# Designing a minibinder against a Vibrio Factor VIII intron 22 protein

The target was the Factor VIII intron 22 protein from Vibrio, possibly a single domain of it.

Target sequence: MDSLHHQIFRNIDNYRLKAQDLKTEMYLCEAVLTKSNGCERALHAYNDACQKLVRRSQEVGDDYCAIRVLKKLHYALVNEMNNPDRGQAFRHKSYLLACDTLVEMCRLYRLYENEPRAQMCQEEFSRSITCNHPPKSH

Starting binder: MSKDEEALKKRIKSILSGYVNGFLTEEEAFEVAEEIAKEYGVELKDVIDDVIKGIYKDYNEDLREDI

Backbone model:
Amino acid sequence: MDSLHHQIFRNIDNYRLKAQDLKTEMYLCEAVLTKSNGCERALHAYNDACQKLVRRSQEVGDDYCAIRVLKKLHYALVNEMNNPDRGQAFRHKSYLLACDTLVEMCRLYRLYENEPRAQMCQEEFSRSITCNHPPKSH
Amino acid sequence: MSKDEEALKKRIKSILSGYVNGFLTEEEAFEVAEEIAKEYGVELKDVIDDVIKGIYKDYNEDLREDI
Repeated sequence: MDSLHHQIFRNIDNYRLKAQDLKTEMYLCEAVLTKSNGCERALHAYNDACQKLVRRSQEVGDDYCAIRVLKKLHYALVNEMNNPDRGQAFRHKSYLLACDTLVEMCRLYRLYENEPRAQMCQEEFSRSITCNHPPKSH
Repeated sequence: MSKDEEALKKRIKSILSGYVNGFLTEEEAFEVAEEIAKEYGVELKDVIDDVIKGIYKDYNEDLREDI
């Protein structure tokens, strides 16, 4: 007999434990990025750690976790995009990643029929570009 | 029918939460979940995927807030 109870509890345990591990890695990568003073590898590592948790959360239907992680990542990327102590290439990569997270956040809000929040995210991001040091192409 | 199904899923979700919080072993939670399904005349395999998804649904409704 296929073990239904093993499938159920493996599913629950795998997500719960994996999500905890991914959150730990996310916070570690965030600390490294903060100390790095503009290291592109640290930027990509932080983004990748957050995106792993987003993907795993969406796989089990935990969209609440996914949106919270995406928002945390998005705001960190916008801060780096607008950080005058960063080089132009680093700020441009932060901008491109912020654009990606914006698309993902809007998709989630629209899945839940929340167009006002999707539009608010887009308007907020647009203001962050026009009111701050926007990235410049090299 | 949807009232009965909603009550069934809520009861099974409560049992699985007991497992997650350490109040029940895996075996105990499964046995109780199967007994609950039997009380409602359904097989656990037919409802369990919806119950697991439902663990997160209450939190997901926050994404609809502000409408």

Every structure and binding outcome here is a computed prediction, untested by experiment.

## Candidate 1

With Y19W + V20I + N60G, predicted binding dropped, and the starting design remained the incumbent. The binder's Y19, in helix 1, had lain against target F9 and hydrogen-bonded to D13, while V20 touched target R16. N60, in helix 3, had hydrogen-bonded to target Y112 and the backbone of G61, D63 and Y64. The candidate could not be placed reliably. Losing the tyrosine hydroxyl and asparagine amide may have mattered, but no mutation was isolated.

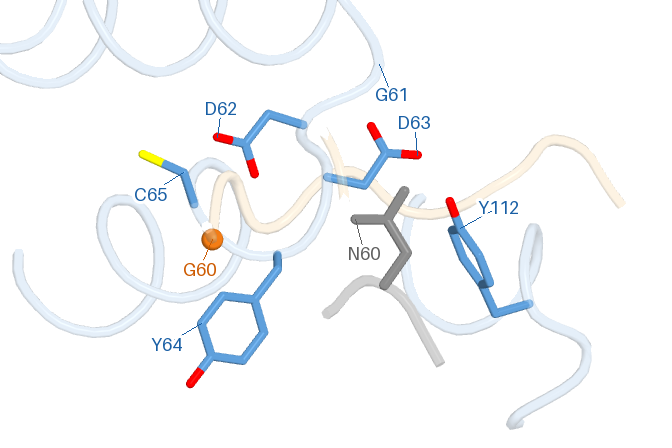
N60G overlaid on the earlier pose near target G61, D63, Y64 and Y112, with the old side chain gray, the new one orange and target residues blue. Throughout, dashed lines are the polar contacts of just the one model drawn; the text counts only contacts that most of the models share.

## Candidate 2

The I48E + Y56L candidate was predicted to bind less strongly than the incumbent. In binder helix 3, I48 had rested on target I8, and Y56 on target Y15 and D62. No dependable pose emerged. Glutamate put a charge opposite a hydrocarbon side chain and leucine removed an aromatic ring, so either could have contributed.

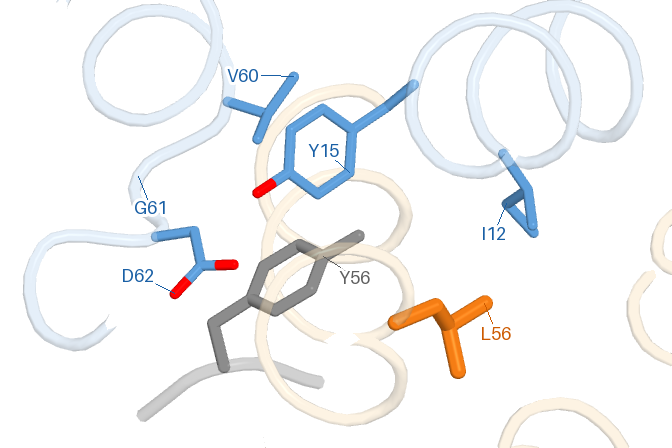
Y56L overlaid on the earlier pose near target Y15 and D62.

## Candidate 3

For A29V + E65D, the predicted effect on binding was unfavorable. The binder's A29, in helix 2, had sat against target F9, whereas E65, in helix 3, only grazed target N114. The new binding arrangement was uncertain. Valine may have crowded F9, and both replacements favor helices less than the originals.

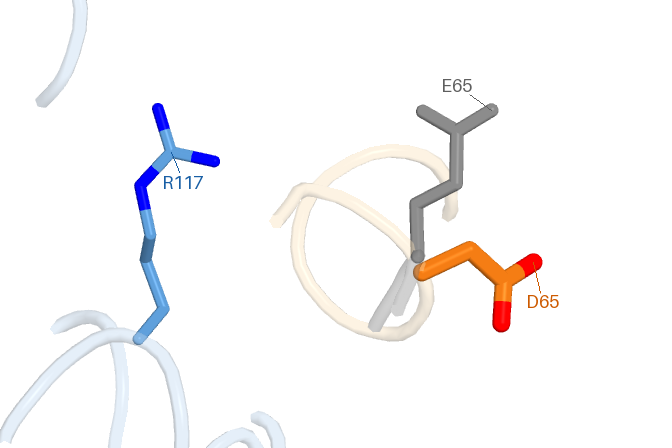
E65D shown with target R117.

## Candidate 4

Modelled binding fell with V20N + L44N, and the pose was again unresolved. The binder's V20 had contacted target R16, and L44, in helix 3, had met target L4. Asparagine is polar and a poor substitute in hydrophobic packing, which could have hurt at either site.

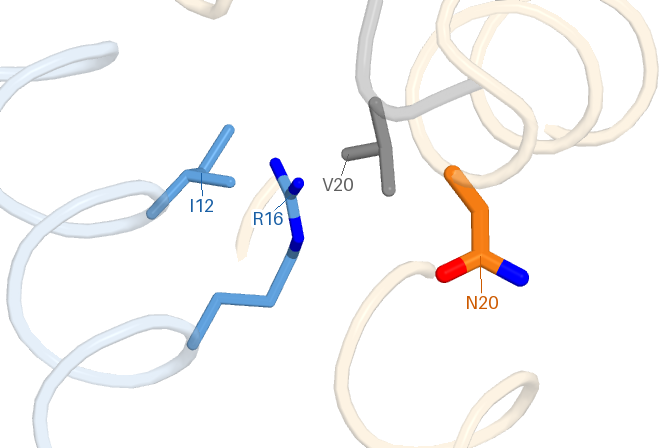
V20N overlaid on the earlier pose near target I12 and R16.

## Candidate 5

The L63E candidate was expected to bind more weakly than the incumbent. Late in helix 3, the binder's L63 had nestled against target D63, I67 and Y112, with a backbone hydrogen bond to N114. Glutamate yielded no trustworthy pose, plausibly because it brought a negative charge to a partly hydrophobic site that already held an aspartate.

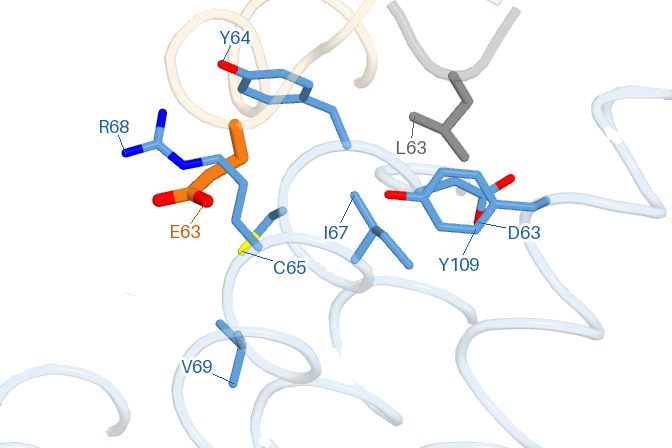
L63E overlaid on the earlier pose near target D63, Y64 and I67.

## Candidate 6

I52L was computed to be favorable for binding, and it became the incumbent. Midway along binder helix 3, isoleucine had touched target I8; leucine met I12 instead, and the whole pose shifted. Binder K57 reached target D62, while binder Y59 left target Y64 for A19 and K23. Binder Y56 lost target D62, and N60 lost its bond to the target's G61 backbone.

Leucine is as hydrophobic as isoleucine but branches farther from the backbone, so shape probably allowed the helix to settle differently.

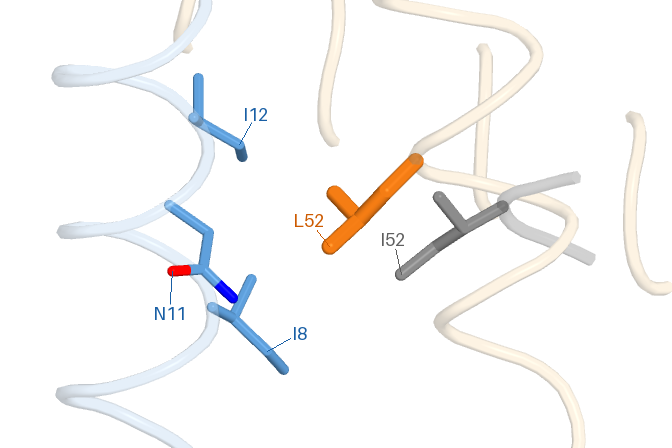
I52L shown with target I8, N11 and I12.

## Candidate 7

Predicted binding rose with E26D + K57R + Y59I, and all three were carried forward. In binder helix 2, the shorter D26 kept the hydrogen bond to target H5 and the contact with F9. R57 only brushed target V60, G61 and D62, where lysine had lain against D62. I59 exchanged tyrosine's contacts with target A19 and K23 for Y15 and R16.

Binder F30 also gained target L4, I55 gained I12, and N60 bonded to S57, although binder D62 lost a salt bridge to target K23. Better seating along the target's first helix was a plausible cause, but the credit belonged to the set.

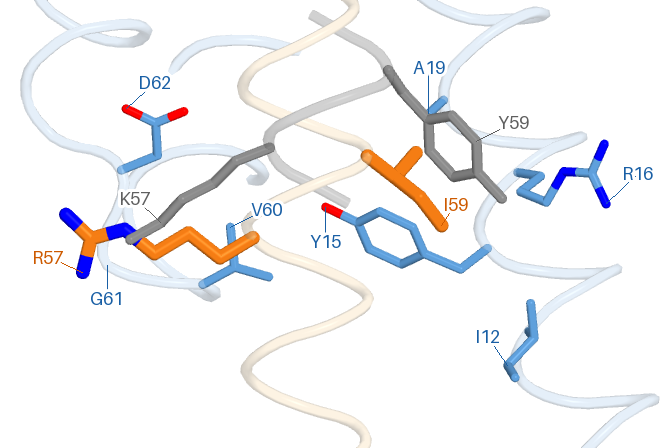
Y59I and K57R shown with target Y15, R16, V60, G61 and D62.

## Candidate 8

The L44Q + R64K candidate was predicted to bind far less strongly than the incumbent and had no reliable pose. Binder L44 had covered target L4. R64, near the end of helix 3, had formed a salt bridge with target D62 and leaned on target Y64 and C65. Glutamine made a hydrophobic contact polar, while lysine kept the charge but lost arginine's broad, flat tip. Their effects could not be separated.

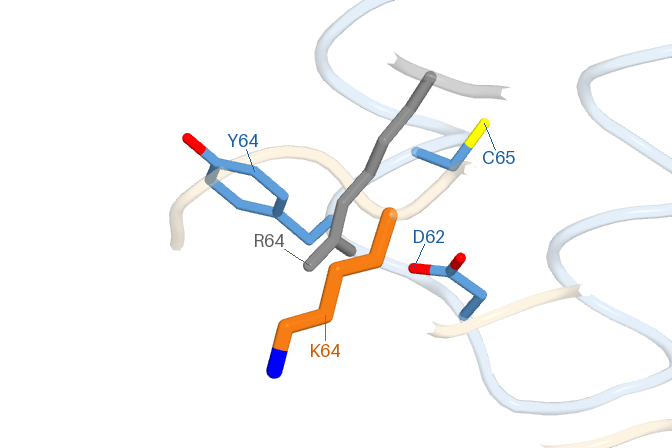
R64K overlaid on the earlier pose near target D62, Y64 and C65.

## Candidate 9

The prediction for L63A + R64Q was strongly unfavorable. Binder L63 had lain against target A19 and K23, and R64 had paired with target D62. Neither replacement stayed in consistent touch with the target, and binder N60 lost target S57 and V60 as well. Removing bulk and charge together apparently loosened this end of helix 3.

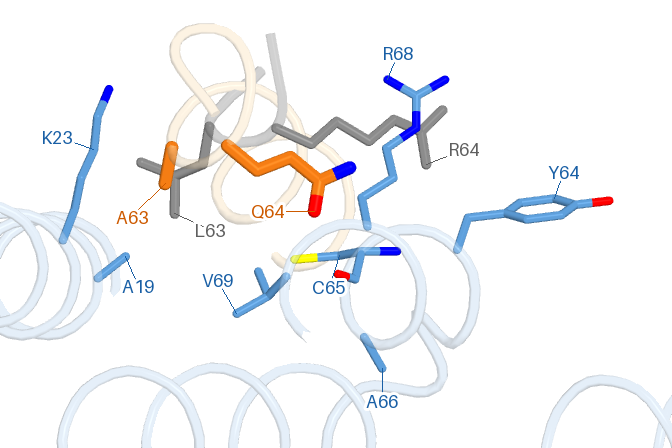
R64Q and L63A shown with target A19, K23, Y64, C65 and R68.

## Candidate 10

Modelled binding dropped sharply with L52P + I55N. Binder L52 and I55, about a helical turn apart, had both pressed against target I12. The candidate gave no credible pose. Proline tends to break a helix and asparagine offers little hydrophobic surface, so each had a way to disrupt this patch.

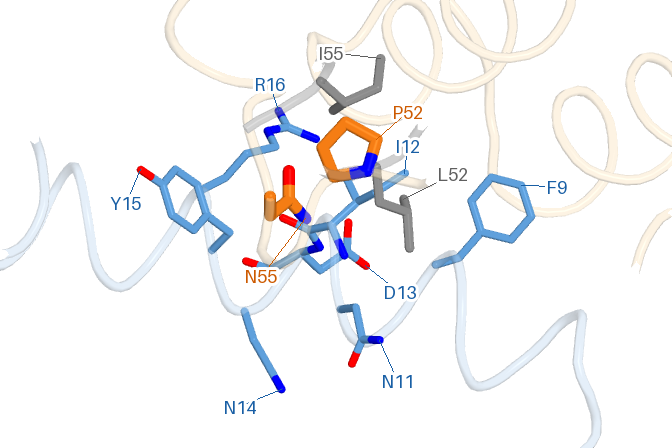
I55N and L52P overlaid on the earlier pose near target N11, I12 and Y15.

## Candidate 11

The L52N + Y56T + N60R candidate was expected to bind much more weakly than the incumbent. Along one face of helix 3, binder L52 had met target I12, Y56 had met Y15, and N60 had hydrogen-bonded to Y15, S57 and D62. Its placement was indeterminate. Two large side chains had become small and polar, and a compact amide had become a long cation, leaving several possible causes.

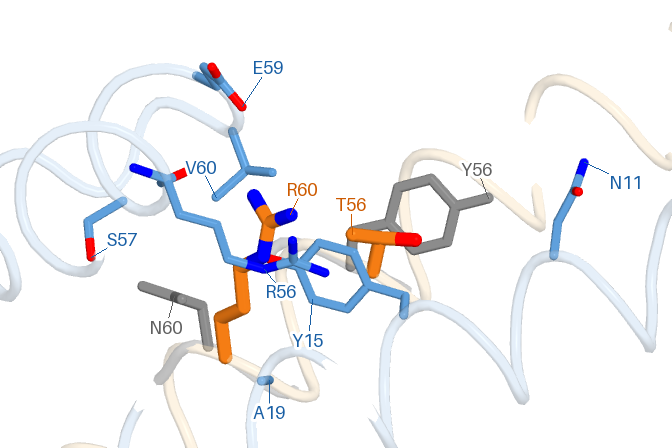
N60R and Y56T overlaid on the earlier pose near target N11, Y15, S57 and V60.

## Candidate 12

I55N alone was computed to be highly unfavorable. Binder I55 had rested on target I12, and with asparagine no pose could be trusted. Covering I12 with a hydrophobic side chain therefore seemed important, although asparagine might also have weakened the helix. This mutation was enough to explain candidate 10, leaving the cost of L52P unknown.

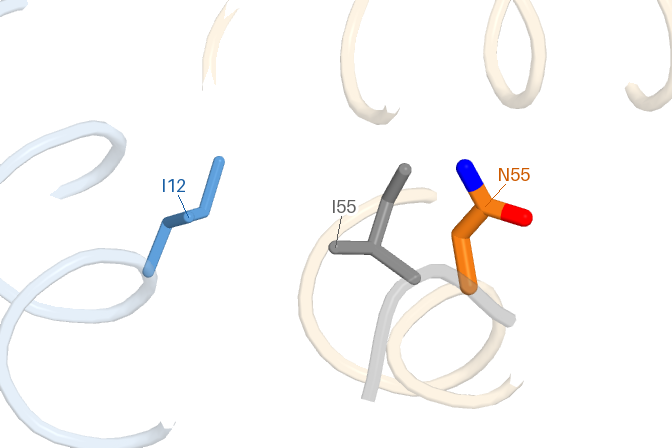
I55N overlaid on the earlier pose beside target I12.

## Candidate 13

Predicted binding increased with Y56H + E65K, making this the incumbent. Binder H56 preserved tyrosine's contact with target Y15 and added a hydrogen bond to N11. Binder L52 also reached target N11, while V20 lost its packing with R16. Position 65 had no lasting target contact before or after. Histidine's compact, polar ring was the more visible explanation, though an indirect contribution from lysine remained possible.

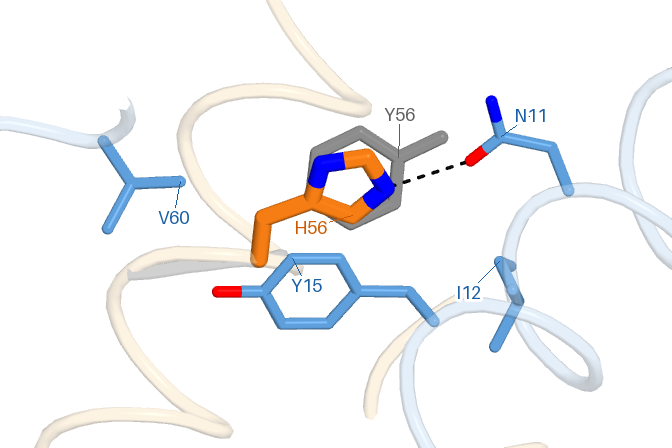
Y56H shown with target N11, I12, Y15 and V60.

## Candidate 14

The H56A candidate was predicted to bind less strongly than the incumbent. Alanine still touched target Y15 and picked up V60, but could not hydrogen-bond to N11. This isolated the binder's histidine as useful, probably through that bond, the ring's larger surface, or both.

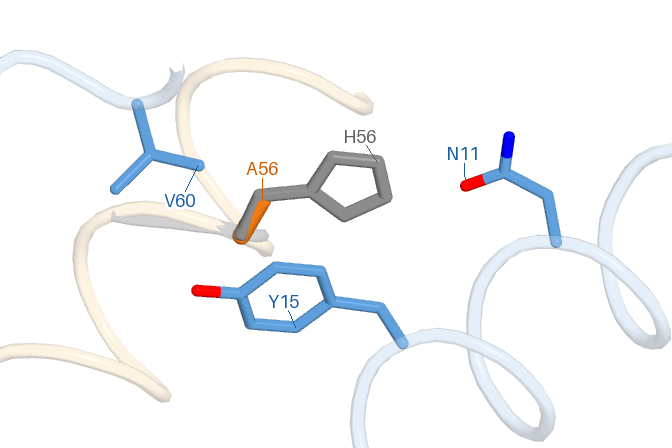
H56A shown with target N11, Y15 and V60.

## Candidate 15

The computed effect of R64Y was strongly favorable, and it became the incumbent. The binder's arginine had bridged to target D62 and touched target Y64 and C65. Tyrosine gave up the salt bridge, fitted among target A19, K23, L53 and C65, and hydrogen-bonded to the A19 backbone. Its own backbone bonded to target R68.

Elsewhere, binder R57 gained target V60 and E61 approached target D62, while L63 and D66 lost contacts with target K23 and Y27, respectively. A ring filling the space between target helices, anchored by its hydroxyl, appeared to be worth more than the ion pair.

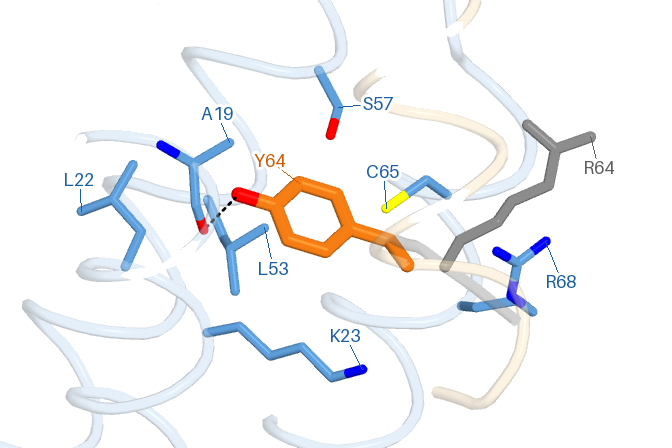
R64Y shown with target A19, K23, L53, C65 and R68.

## Candidate 16

Predicted binding stayed about level with R57K, so the incumbent kept arginine. The binder's contact simply moved from target V60 to G61. Either long, positive side chain seemed adequate here, which suggested that K57R had not driven the gain in candidate 7, although the surroundings had since changed.

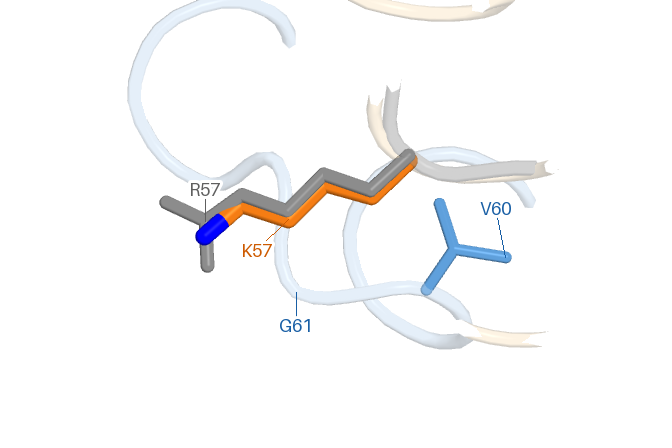
R57K shown with target V60 and G61.

## Candidate 17

The L44V + N60H candidate was expected to bind far more weakly than the incumbent. Binder L44 had spanned target L4 and I8, but the shorter valine reached only L4. Binder N60 had hydrogen-bonded to target Y15, S57 and D62; histidine retained only the S57 bond. Binder L16 also lost target I8, and R57 lost V60. The hydrophobic patch and the polar network both thinned, so neither mutation could take sole blame.

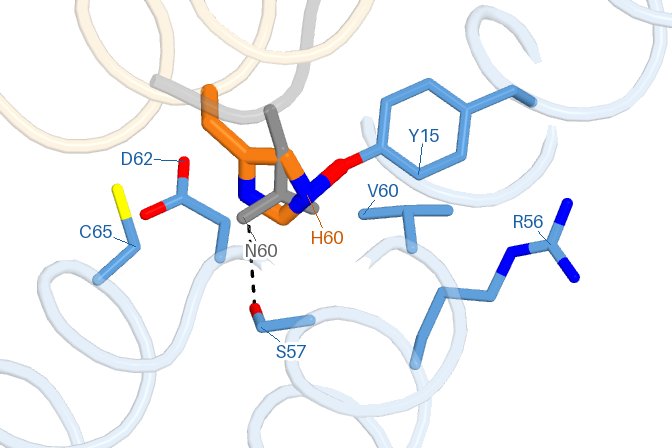
N60H shown with target Y15, S57, V60 and D62.

## Candidate 18

E61R was predicted to be roughly neutral and was not retained. The binder's glutamate had sat close to the like-charged target D62. Arginine removed that apparent repulsion but formed no salt bridge, keeping only the backbone hydrogen bond to D62. The side chain's charge seemed to matter little.

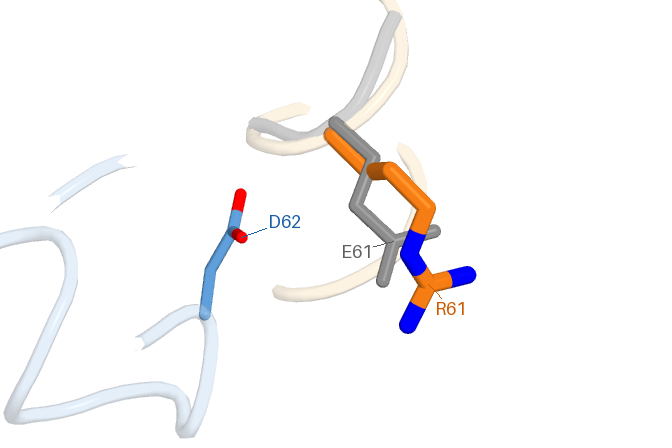
E61R shown with target D62.

## Candidate 19

Modelled binding fell steeply with Y64K, and the incumbent stood. Lysine restored a salt bridge to target D62 and touched target Y64, C65 and R68, but abandoned A19, K23 and L53, along with tyrosine's hydrogen bond to the A19 backbone. Binder N60 also lost target V60. As with arginine, an ion pair apparently could not replace the well-seated ring.

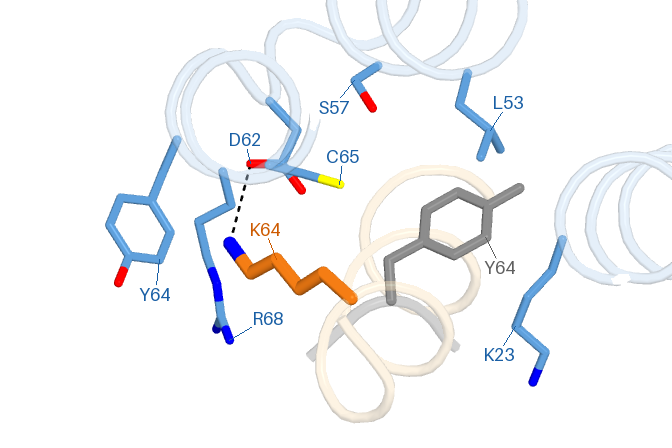
Y64K shown with target K23, L53, D62, Y64, C65 and R68.

## What this target wants from a binder

The best design was candidate 15, carrying E26D + I52L + Y56H + K57R + Y59I + R64Y + E65K. It was predicted to bind far better than the start, with a confidently modelled interface.

Final binder: MSKDEEALKKRIKSILSGYVNGFLTDEEAFEVAEEIAKEYGVELKDVIDDVLKGIHRDINEDLYKDI

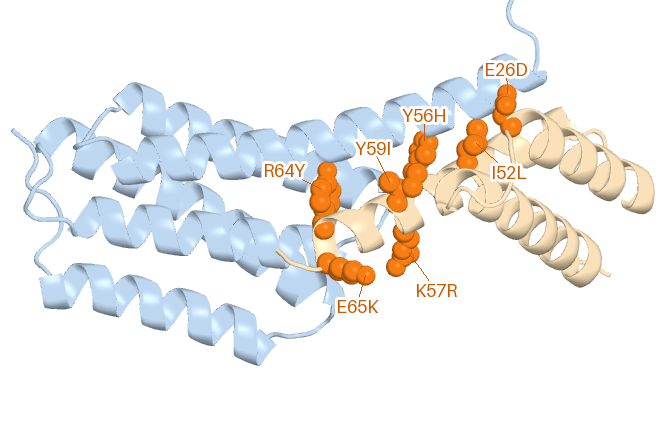
The whole final complex, with the target pale blue, the binder pale orange and side chains that differ from the start as orange spheres.

The predictions favored hydrophobic cover for target L4, I8, F9 and I12, supplied by binder L16, Y19, A29, F30, L44, I48, L52 and I55. Single mutations supported leucine at 52 and isoleucine at 55; evidence elsewhere in this patch came from contacts or combined mutations. At its edge, binder Y19 and D26 hydrogen-bonded to target D13 and H5.

Farther along helix 3, the models favored histidine at 56 for target N11 and Y15. Hydrophobic I59 and L63 covered the stretch from target Y15 to Q20, and the compact amide of N60 linked target Y15, S57 and D62, though N60 was never changed alone. The clearest single gain came from tyrosine at binder position 64, among target A19, K23, L53 and C65. Binder positions 57 and 61 tolerated the charged alternatives tried.

The predictions argued against putting polar residues into the hydrophobic patch, trimming binder H56 to alanine, or trading the binder's Y64 ring for a salt bridge to target D62.